# Side-chain swaps in a minibinder against a BppU domain protein

The target was a BppU N-terminal domain-containing protein from Clostridia.

Target sequence: MISIIRGTTNDFSLNIENEKGEQYTLQDGEKIIFGVKENAENSDYNIVKMLTSADVVDGICTIKLTPTDTAELSFGRYYFDIGLQTANGDYYMIVPCDEFYICKAVTQKEATQ

Starting binder sequence: HRGRELASREFVDREGPAEGELLLYAFEPPSGGVVFIKITVFQNVSPERRRRLRPRYARSAAAFRREVLAALRAAR

Folding the sequences together gives this model.
């Protein structure tokens, strides 16, 4: 489950490894697709981010959500998944559907300082 | 065999407004073998706390990988 505050900048680090623990680096023509839907059955994503080999640093992809990506979305539960599109056009769900929450900032500054 | 999720695990470390989260997935592609996916999320986490959490997350990810691979060996 991922939880973010609406209208904020959020960075998620994604690392892919083989069974030996060696980092997998996206090849030319491959894509990672991060998608968020309000309902899993919907055909349209509320947020879609596409990453290529240009977005990889030391085998790590960073998924960046800007304030604009979430500013117009309703608070509540959404769903996300992550797909890998290979150079030959195959497409695999590497992270299956899981919960994604868009939350309201209430007392973020004063929580426990 | 089309590829499938083999296992998943989540760790959440909360201290006041600070939250560190580690998501772990193991996926078996159609070609066989295992691919491991690690997602790290830090919200309101100081650089010092990130430095403490990273080794713990690395150990958790390594343990998860060992457990999955051991289960696969036991199944053959």
């Amino acid at each position: 489950m991922i939880s973010i505050i609406r209208g904020t900048t959020n960075d998620f680090s994604l690392n892919i490894e083989n069974e030996k623990g060696e980092q997998y680096t996206l090849q030319d023509g491959e894509k990672i697709i991060f998608g968020v839907k309000e309902n899993a059955e919907n055909s349209d994503y509320n947020i879609v981010k596409m990453l290529t080999s240009a977005d990889v640093v030391d085998g790590i992809c960073t998924i960046k959500l800007t304030p604009t990506d979430t500013a117009e979305l309703s608070f509540g539960r959404y769903y996300f998944d992550i797909g890998l599109q290979t150079a030959n056009g195959d497409y695999y769900m590497i992270v299956p559907c899981d919960e994604f929450y868009i939350c309201k900032a209430v007392t973020q500054k004063e929580a426990t300082q | 065999h089309r590829g499938r999720e083999l296992a998943s695990r989540e760790f959440v470390d909360r201290e006041g407004p600070a939250e560190g989260e580690l998501l772990l997935y193991a996926f078996e592609p159609p070609s066989g073998g295992v691919v491991f996916i690690k997602i790290t999320v830090f919200q309101n986490v100081s650089p010092e706390r990130r430095r403490r959490l990273r080794p713990r997350y690395a150990r958790s990810a390594a343990a998860f990988r060992r457990e999955v691979l051991a289960a696969l060996r036991a199944a053959r």

All structures and binding outcomes here were predicted by computation, not measured.

## Step 1: Glu10Arg and Phe27Arg

In the starting binder, the first baseline, Glu10 grazed target Met1, and Phe27 grazed target Met93 and Ile94. After both became arginine, predicted binding was about as before, and the baseline stood. Arg10 packed against target Met1 and Arg27 against target Pro96, but losses at target Tyr92 and Gly21 may have offset these gains.

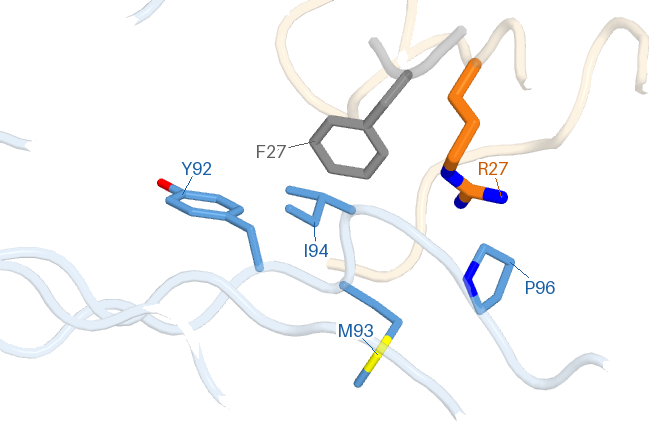
Phe27Arg, with the old side chain gray, the new one orange, and target Tyr92, Met93, Ile94 and Pro96 blue. Each close-up shows one of several predicted models, with close polar atoms joined by dashes; some don't hold up in repeat predictions, and the text doesn't count them.

## Step 2: Lys38Gln and Val41Gln

On the binder's third strand, Lys38 paired backbones with target Asn15 and packed against it, while Val41 rested on target Phe12. With glutamine at both positions, the computed binding outlook was far better, and this became the baseline.

Gln38 kept only the backbone pairing. Gln41 still touched target Phe12 and added a hydrogen bond to the backbone of target Ser3. Glutamine can pack with its stem while bonding through its tip, which may explain the gain, although neither swap was tested alone.

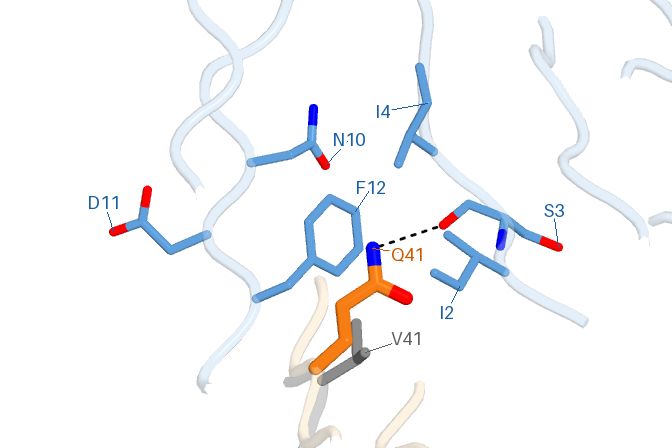
Val41Gln with target Ser3, Asn10 and Phe12.

## Step 3: Glu5Asp

Glu5, on the binder's first strand, lay against target Pro96. Given the shorter aspartate, predicted binding rose, and the swap was carried forward. Asp5 touched the same proline, while binder Ile39 lost contact with target Leu14. The contacts did not explain the improvement.

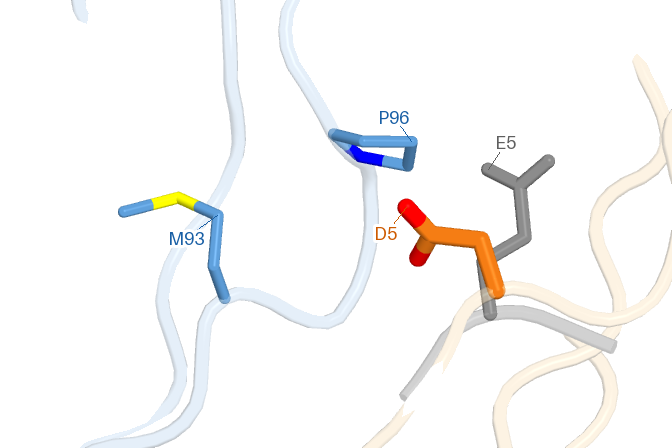
Glu5Asp with target Met93 and Pro96.

## Step 4: Phe42Trp and Leu69Phe

Binder Phe42 brushed target Asp11, and Leu69, on the binder's helix, met target Glu19. For predicted binding, enlarging both was highly detrimental. Each kept its partner, but binder Val34 and Arg65 lost their packing around target Glu19, suggesting that the added bulk disturbed neighboring residues.

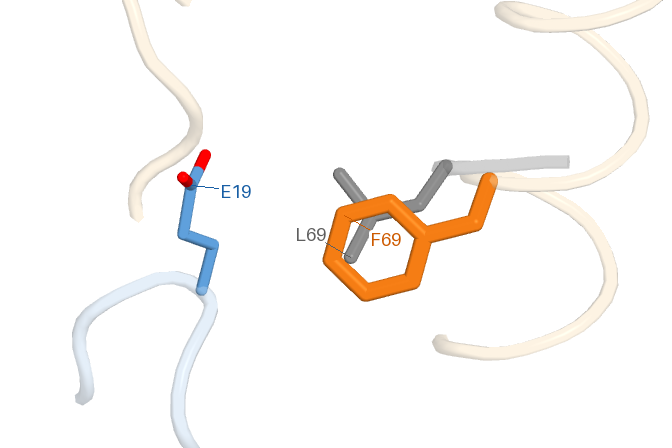
Leu69Phe with target Glu19.

## Step 5: Pro30Ile, Gln43Tyr and Arg65Asn

Binder Pro30 rested on target Tyr92, Gln43 hydrogen-bonded to the backbone of target Ser3, and Arg65 lay against target Glu19 and Gly21. With these swaps, the binder was expected to bind much less tightly. None of the replacements made firm contact, and binder Gln41 traded its bond with target Ser3 for one with Asn10. The scattered losses probably added up.

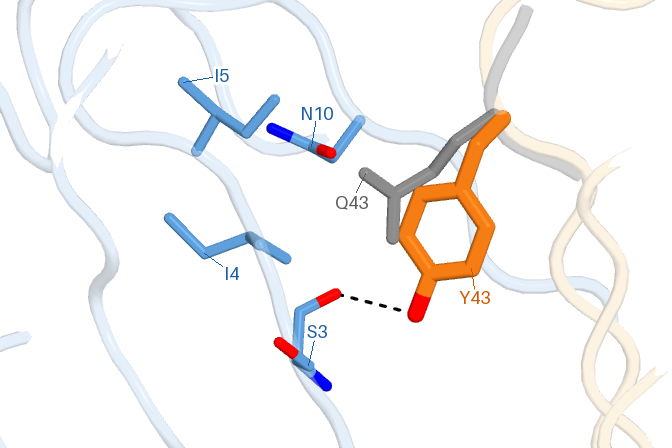
Gln43Tyr with target Ser3, Ile4, Ile5 and Asn10.

## Step 6: Glu10Arg, Gly33Pro and Val35Asp

In the baseline, Glu10 hydrogen-bonded to the backbone of target Met1, Gly33 skimmed target Glu19, and Val35 skimmed target Ile16 and Glu17. Relative to that design, the swaps made the modelled interaction weaker.

Pro33 reached target Tyr24 and Tyr92, and Asp35 paired backbones with target Glu17, but the binder shifted. Arg10 had no stable partner, and binder Leu23 left target Met1 and Ile2. Gains at one end apparently came at the other's expense.

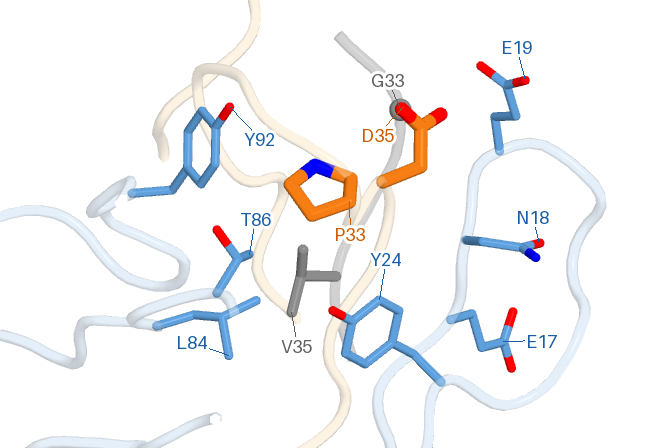
Gly33Pro and Val35Asp, with the old binder overlaid on the new pose, near target Glu17, Asn18, Glu19, Tyr24 and Tyr92.

## Step 7: Glu10Met, Val34Ser and Arg54Gly

Binder Glu10 bonded to target Met1, Val34 held target Glu19 through packing and a backbone hydrogen bond, and Arg54 grazed target Ser13. After the swaps, the binder was predicted to bind more loosely. Met10 offered only packing, Ser34 scarcely reached the target, and Gly54 made no lasting contact. Lost hydrogen bonds may have mattered, as may glycine's tendency to destabilize helices.

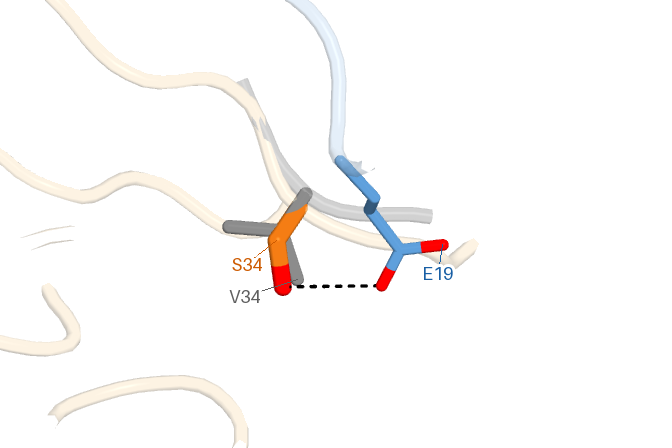
Val34Ser with target Glu19.

## Step 8: Asp5Ala

Binder Asp5 sat against target Pro96. The computed outlook for alanine was roughly neutral, so aspartate stayed. Ala5 made the same contact. Since both short residues served and glutamate fared worse, size seemed to matter more than charge.

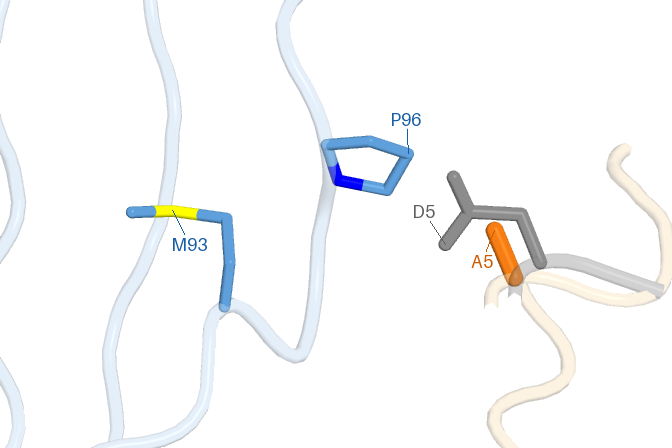
Asp5Ala with target Met93 and Pro96.

## Step 9: Leu23Ser

Leu23, on the binder's second strand, packed against target Met1 and Ile2. Given serine there, predicted binding dropped. Ser23 hydrogen-bonded to the backbone of target Met1, which apparently could not repay the loss of hydrophobic packing.

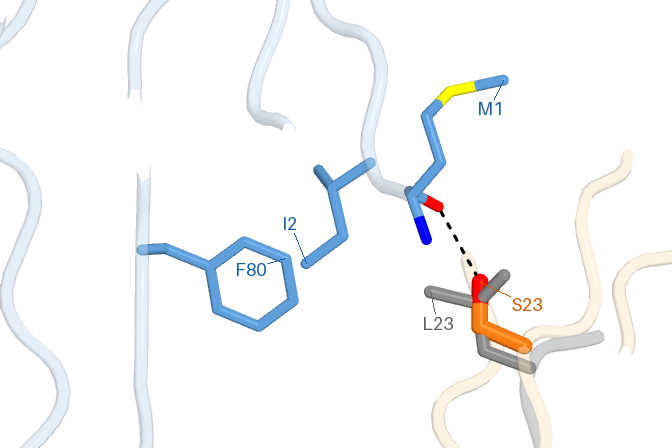
Leu23Ser with target Met1, Ile2 and Phe80.

## Step 10: Leu23Lys, Ile39Ser and Thr40Asn

Binder Leu23 covered target Met1 and Ile2, Ile39 touched target Phe12, and Thr40 paired backbones with target Ser13. For predicted binding, these swaps were severely detrimental. The binder could not be placed reliably, leaving its contacts unknown. Making two hydrophobic interface residues polar was a plausible cause.

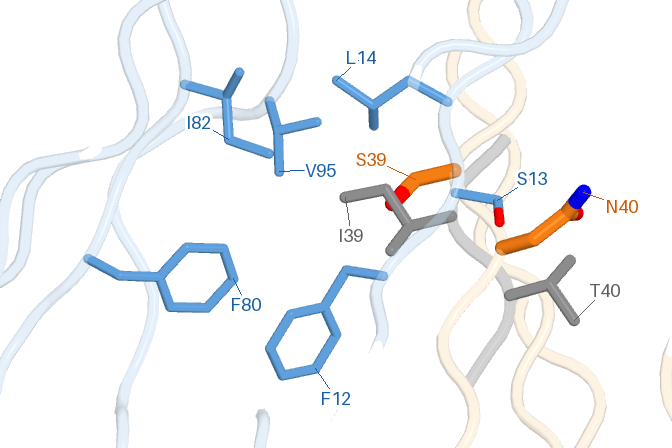
Ile39Ser and Thr40Asn with target Phe12, Ser13 and Leu14.

## Step 11: Pro30Trp and Val34His

In a binder loop, Pro30 met target Tyr92 and Val34 met target Glu19. With larger rings at both positions, the binder was expected to bind far less tightly. Both contacts survived, and His34 added a hydrogen bond to target Glu19. However, binder Glu10 lost its bond to target Met1, and Phe27 its packing on target Ile94. The contacts only partly explained so large a decline.

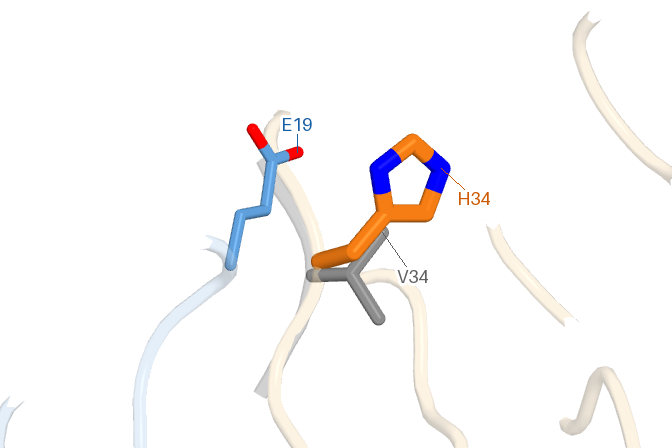
Val34His with target Glu19.

## Step 12: Tyr25Ile and Ile39Asn

Binder Tyr25 lay across target Val95 and Pro96 and hydrogen-bonded to target Asp98, while Ile39 touched target Phe12. Relative to the baseline, the swaps made the modelled interaction much weaker. Ile25 kept the packing but had no hydroxyl for the bond. Asn39 turned to target Ser13 and Leu14, and binder Asp5 and Leu23 lost their packing. An amide probably suited the hydrophobic surroundings poorly, though either swap could have been responsible.

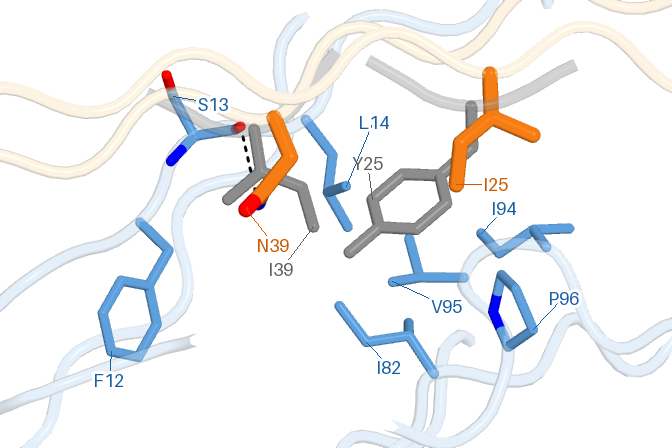
Ile39Asn and Tyr25Ile with target Phe12, Ser13, Leu14, Val95 and Pro96.

## Step 13: Leu23Tyr, Ile39Leu and Thr40Gln

Binder Leu23 contacted target Met1 and Ile2, Ile39 target Phe12, and Thr40 target Ser13. After these swaps, predicted binding was far looser. Tyr23 and Gln40 kept their partners, but Leu39 moved to target Leu14 and Ile82. Binder Tyr25 lost its bond to target Asp98, and Ile37 left target Val95. Shape may therefore have mattered alongside hydrophobicity.

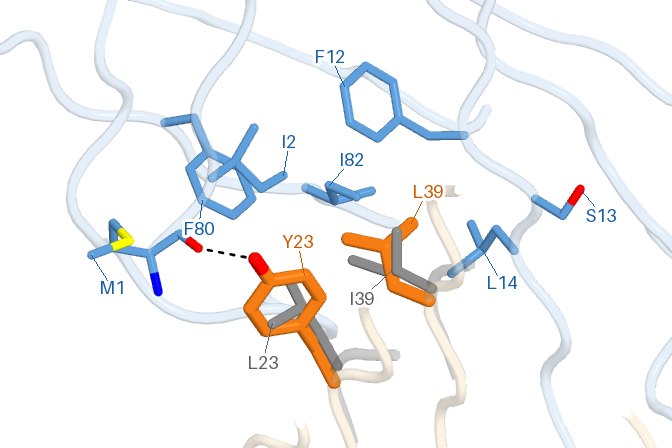
Ile39Leu and Leu23Tyr with target Met1, Ile2, Phe12, Leu14 and Ile82.

## Step 14: Asp5Pro and Gln43Pro

Binder Asp5 touched target Pro96, and Gln43 bonded to the backbone of target Ser3. With proline at both, the computed outlook was negative. Pro5 kept its contact, but Pro43 disengaged, and binder Gln41 also lost its bond to target Ser3. Proline cannot donate hydrogen bonds and fits strands poorly, which probably contributed.

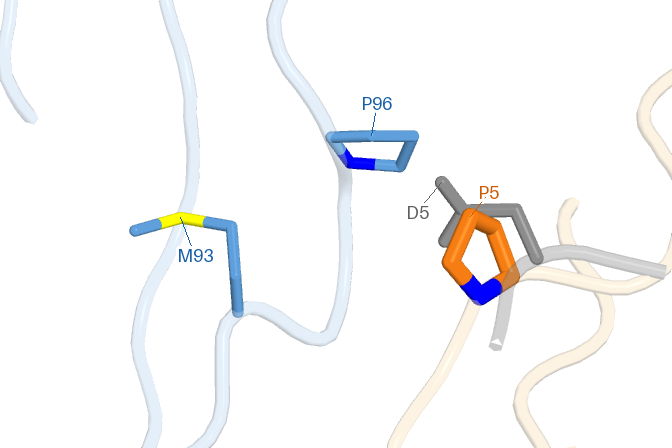
Asp5Pro with target Met93 and Pro96.

## Step 15: Thr40Leu

Binder Thr40 paired backbones with target Ser13. Given leucine, predicted binding stayed about level, and threonine was retained. The pairing persisted, presumably because it needed no particular side chain. New hydrogen bonds from binder Gln38 to target Asn15 and Glu17 brought no evident benefit.

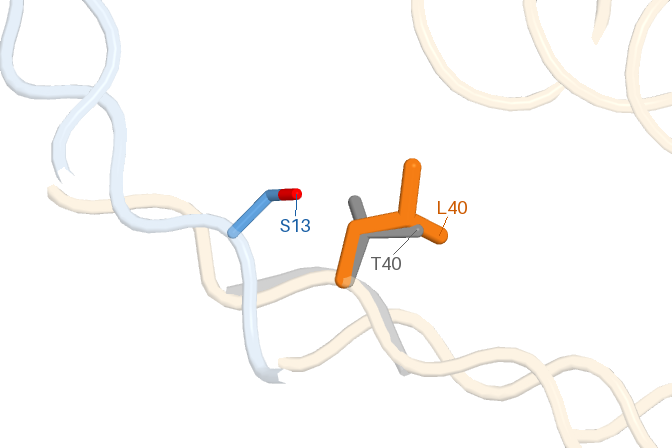
Thr40Leu with target Ser13.

## Step 16: Phe36Tyr

Binder Phe36 paired backbones with target Glu17 and leaned on target Glu19. For predicted binding, adding a hydroxyl was detrimental. Tyr36 kept both contacts, but binder Val34 and Arg65 stopped packing against target Glu19, and Arg65 also left target Gly21. The hydroxyl may have crowded this cluster.

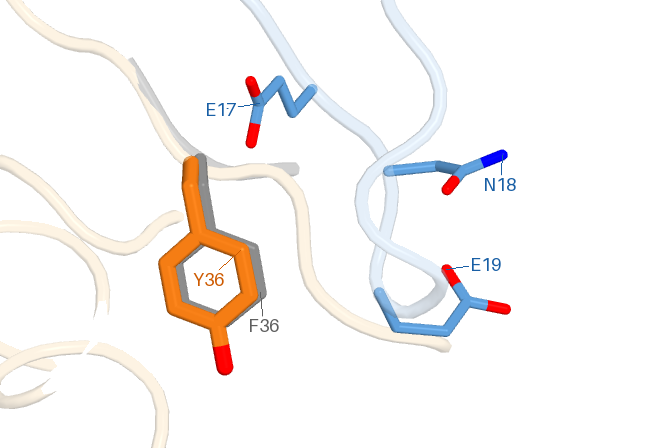
Phe36Tyr with target Glu17, Asn18 and Glu19.

## Step 17: Phe36Tyr, Arg54Glu and Arg65Ala

Binder Phe36 and Arg65 both lay against target Glu19, while Arg54 brushed target Ser13. With these swaps, the binder was expected to bind much less tightly. Tyr36 held its contacts, but Glu54 and Ala65 had no stable partners, and binder Leu69 left target Glu19. The decline exceeded that for Phe36Tyr alone, perhaps through lost packing and positive charge beside the acidic target loop.

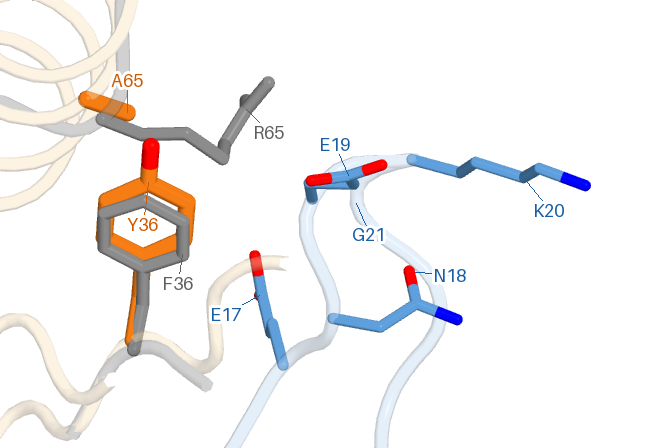
Phe36Tyr and Arg65Ala with target Glu17 through Gly21.

## Step 18: Glu21Asp

Binder Glu21 lightly touched target Met1, Ile2 and Ser3. Relative to the baseline, aspartate made the modelled interaction neither clearly stronger nor weaker, and was not kept. Asp21 grazed only target Met1, suggesting that neither acid contributed much.

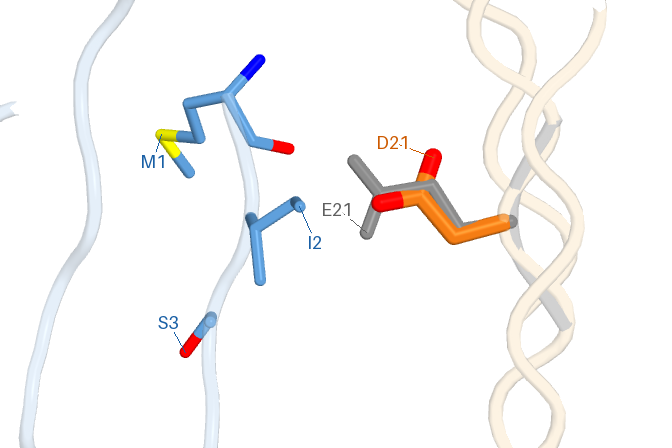
Glu21Asp with target Met1, Ile2 and Ser3.

## Step 19: Glu21Arg, Val35Leu and Gln38Ser

Binder Glu21 skimmed the target's first residues, Val35 skimmed target Ile16 and Glu17, and Gln38 paired backbones with target Asn15. After the swaps, the binder was predicted to bind tighter and became the baseline. Arg21 packed against target Met1 and Leu35 against target Ile16, while Ser38 kept the pairing. Binder Phe27 and Pro29 gained packing on target Met93 and Tyr92, respectively. Longer side chains at 21 and 35 plausibly closed gaps, though no swap was isolated.

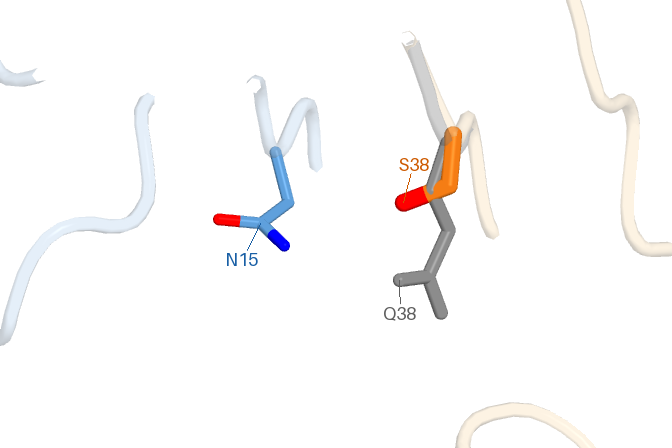
Gln38Ser with target Asn15.

## The final design and what the predictions favored

The best design came from step 19. It carried Glu5Asp, Glu21Arg, Val35Leu, Lys38Ser and Val41Gln, had a confidently modelled interface, and was predicted to bind far better than the start.

Final binder sequence: HRGRDLASREFVDREGPAEGRLLLYAFEPPSGGVLFISITQFQNVSPERRRRLRPRYARSAAAFRREVLAALRAAR

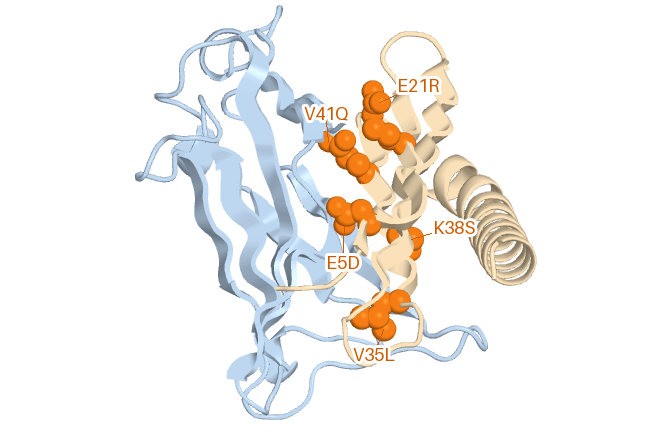
The final complex, with the target pale blue, the binder pale orange and side chains differing from the start as orange spheres.

The predictions favored a binder strand pairing with target Ser13, Asn15 and Glu17 through positions 40, 38 and 36. Positions 38 and 40 accepted different side chains, whereas 36 preferred phenylalanine to tyrosine. Glutamines at 41 and 43 supplied hydrogen bonds to target Ser3.

Around this strand, the favored designs kept hydrophobic packing: Leu23 on target Met1 and Ile2, Ile39 on target Phe12, and Tyr25, Phe27, Pro30 and Ile37 along target Tyr92 to Pro96, with Tyr25 also bonding to target Asp98. Binder Val34, Phe36, Arg65 and Leu69 surrounded target Glu19, and in the final design Arg65 formed a salt bridge with target Glu17. A short side chain suited binder position 5, and longer ones possibly suited 21 and 35.

The predictions argued against polar replacements at hydrophobic contacts, extra bulk around target Glu19, prolines in the binder's strands and removal of binder Arg65, although much of that evidence came from combined swaps.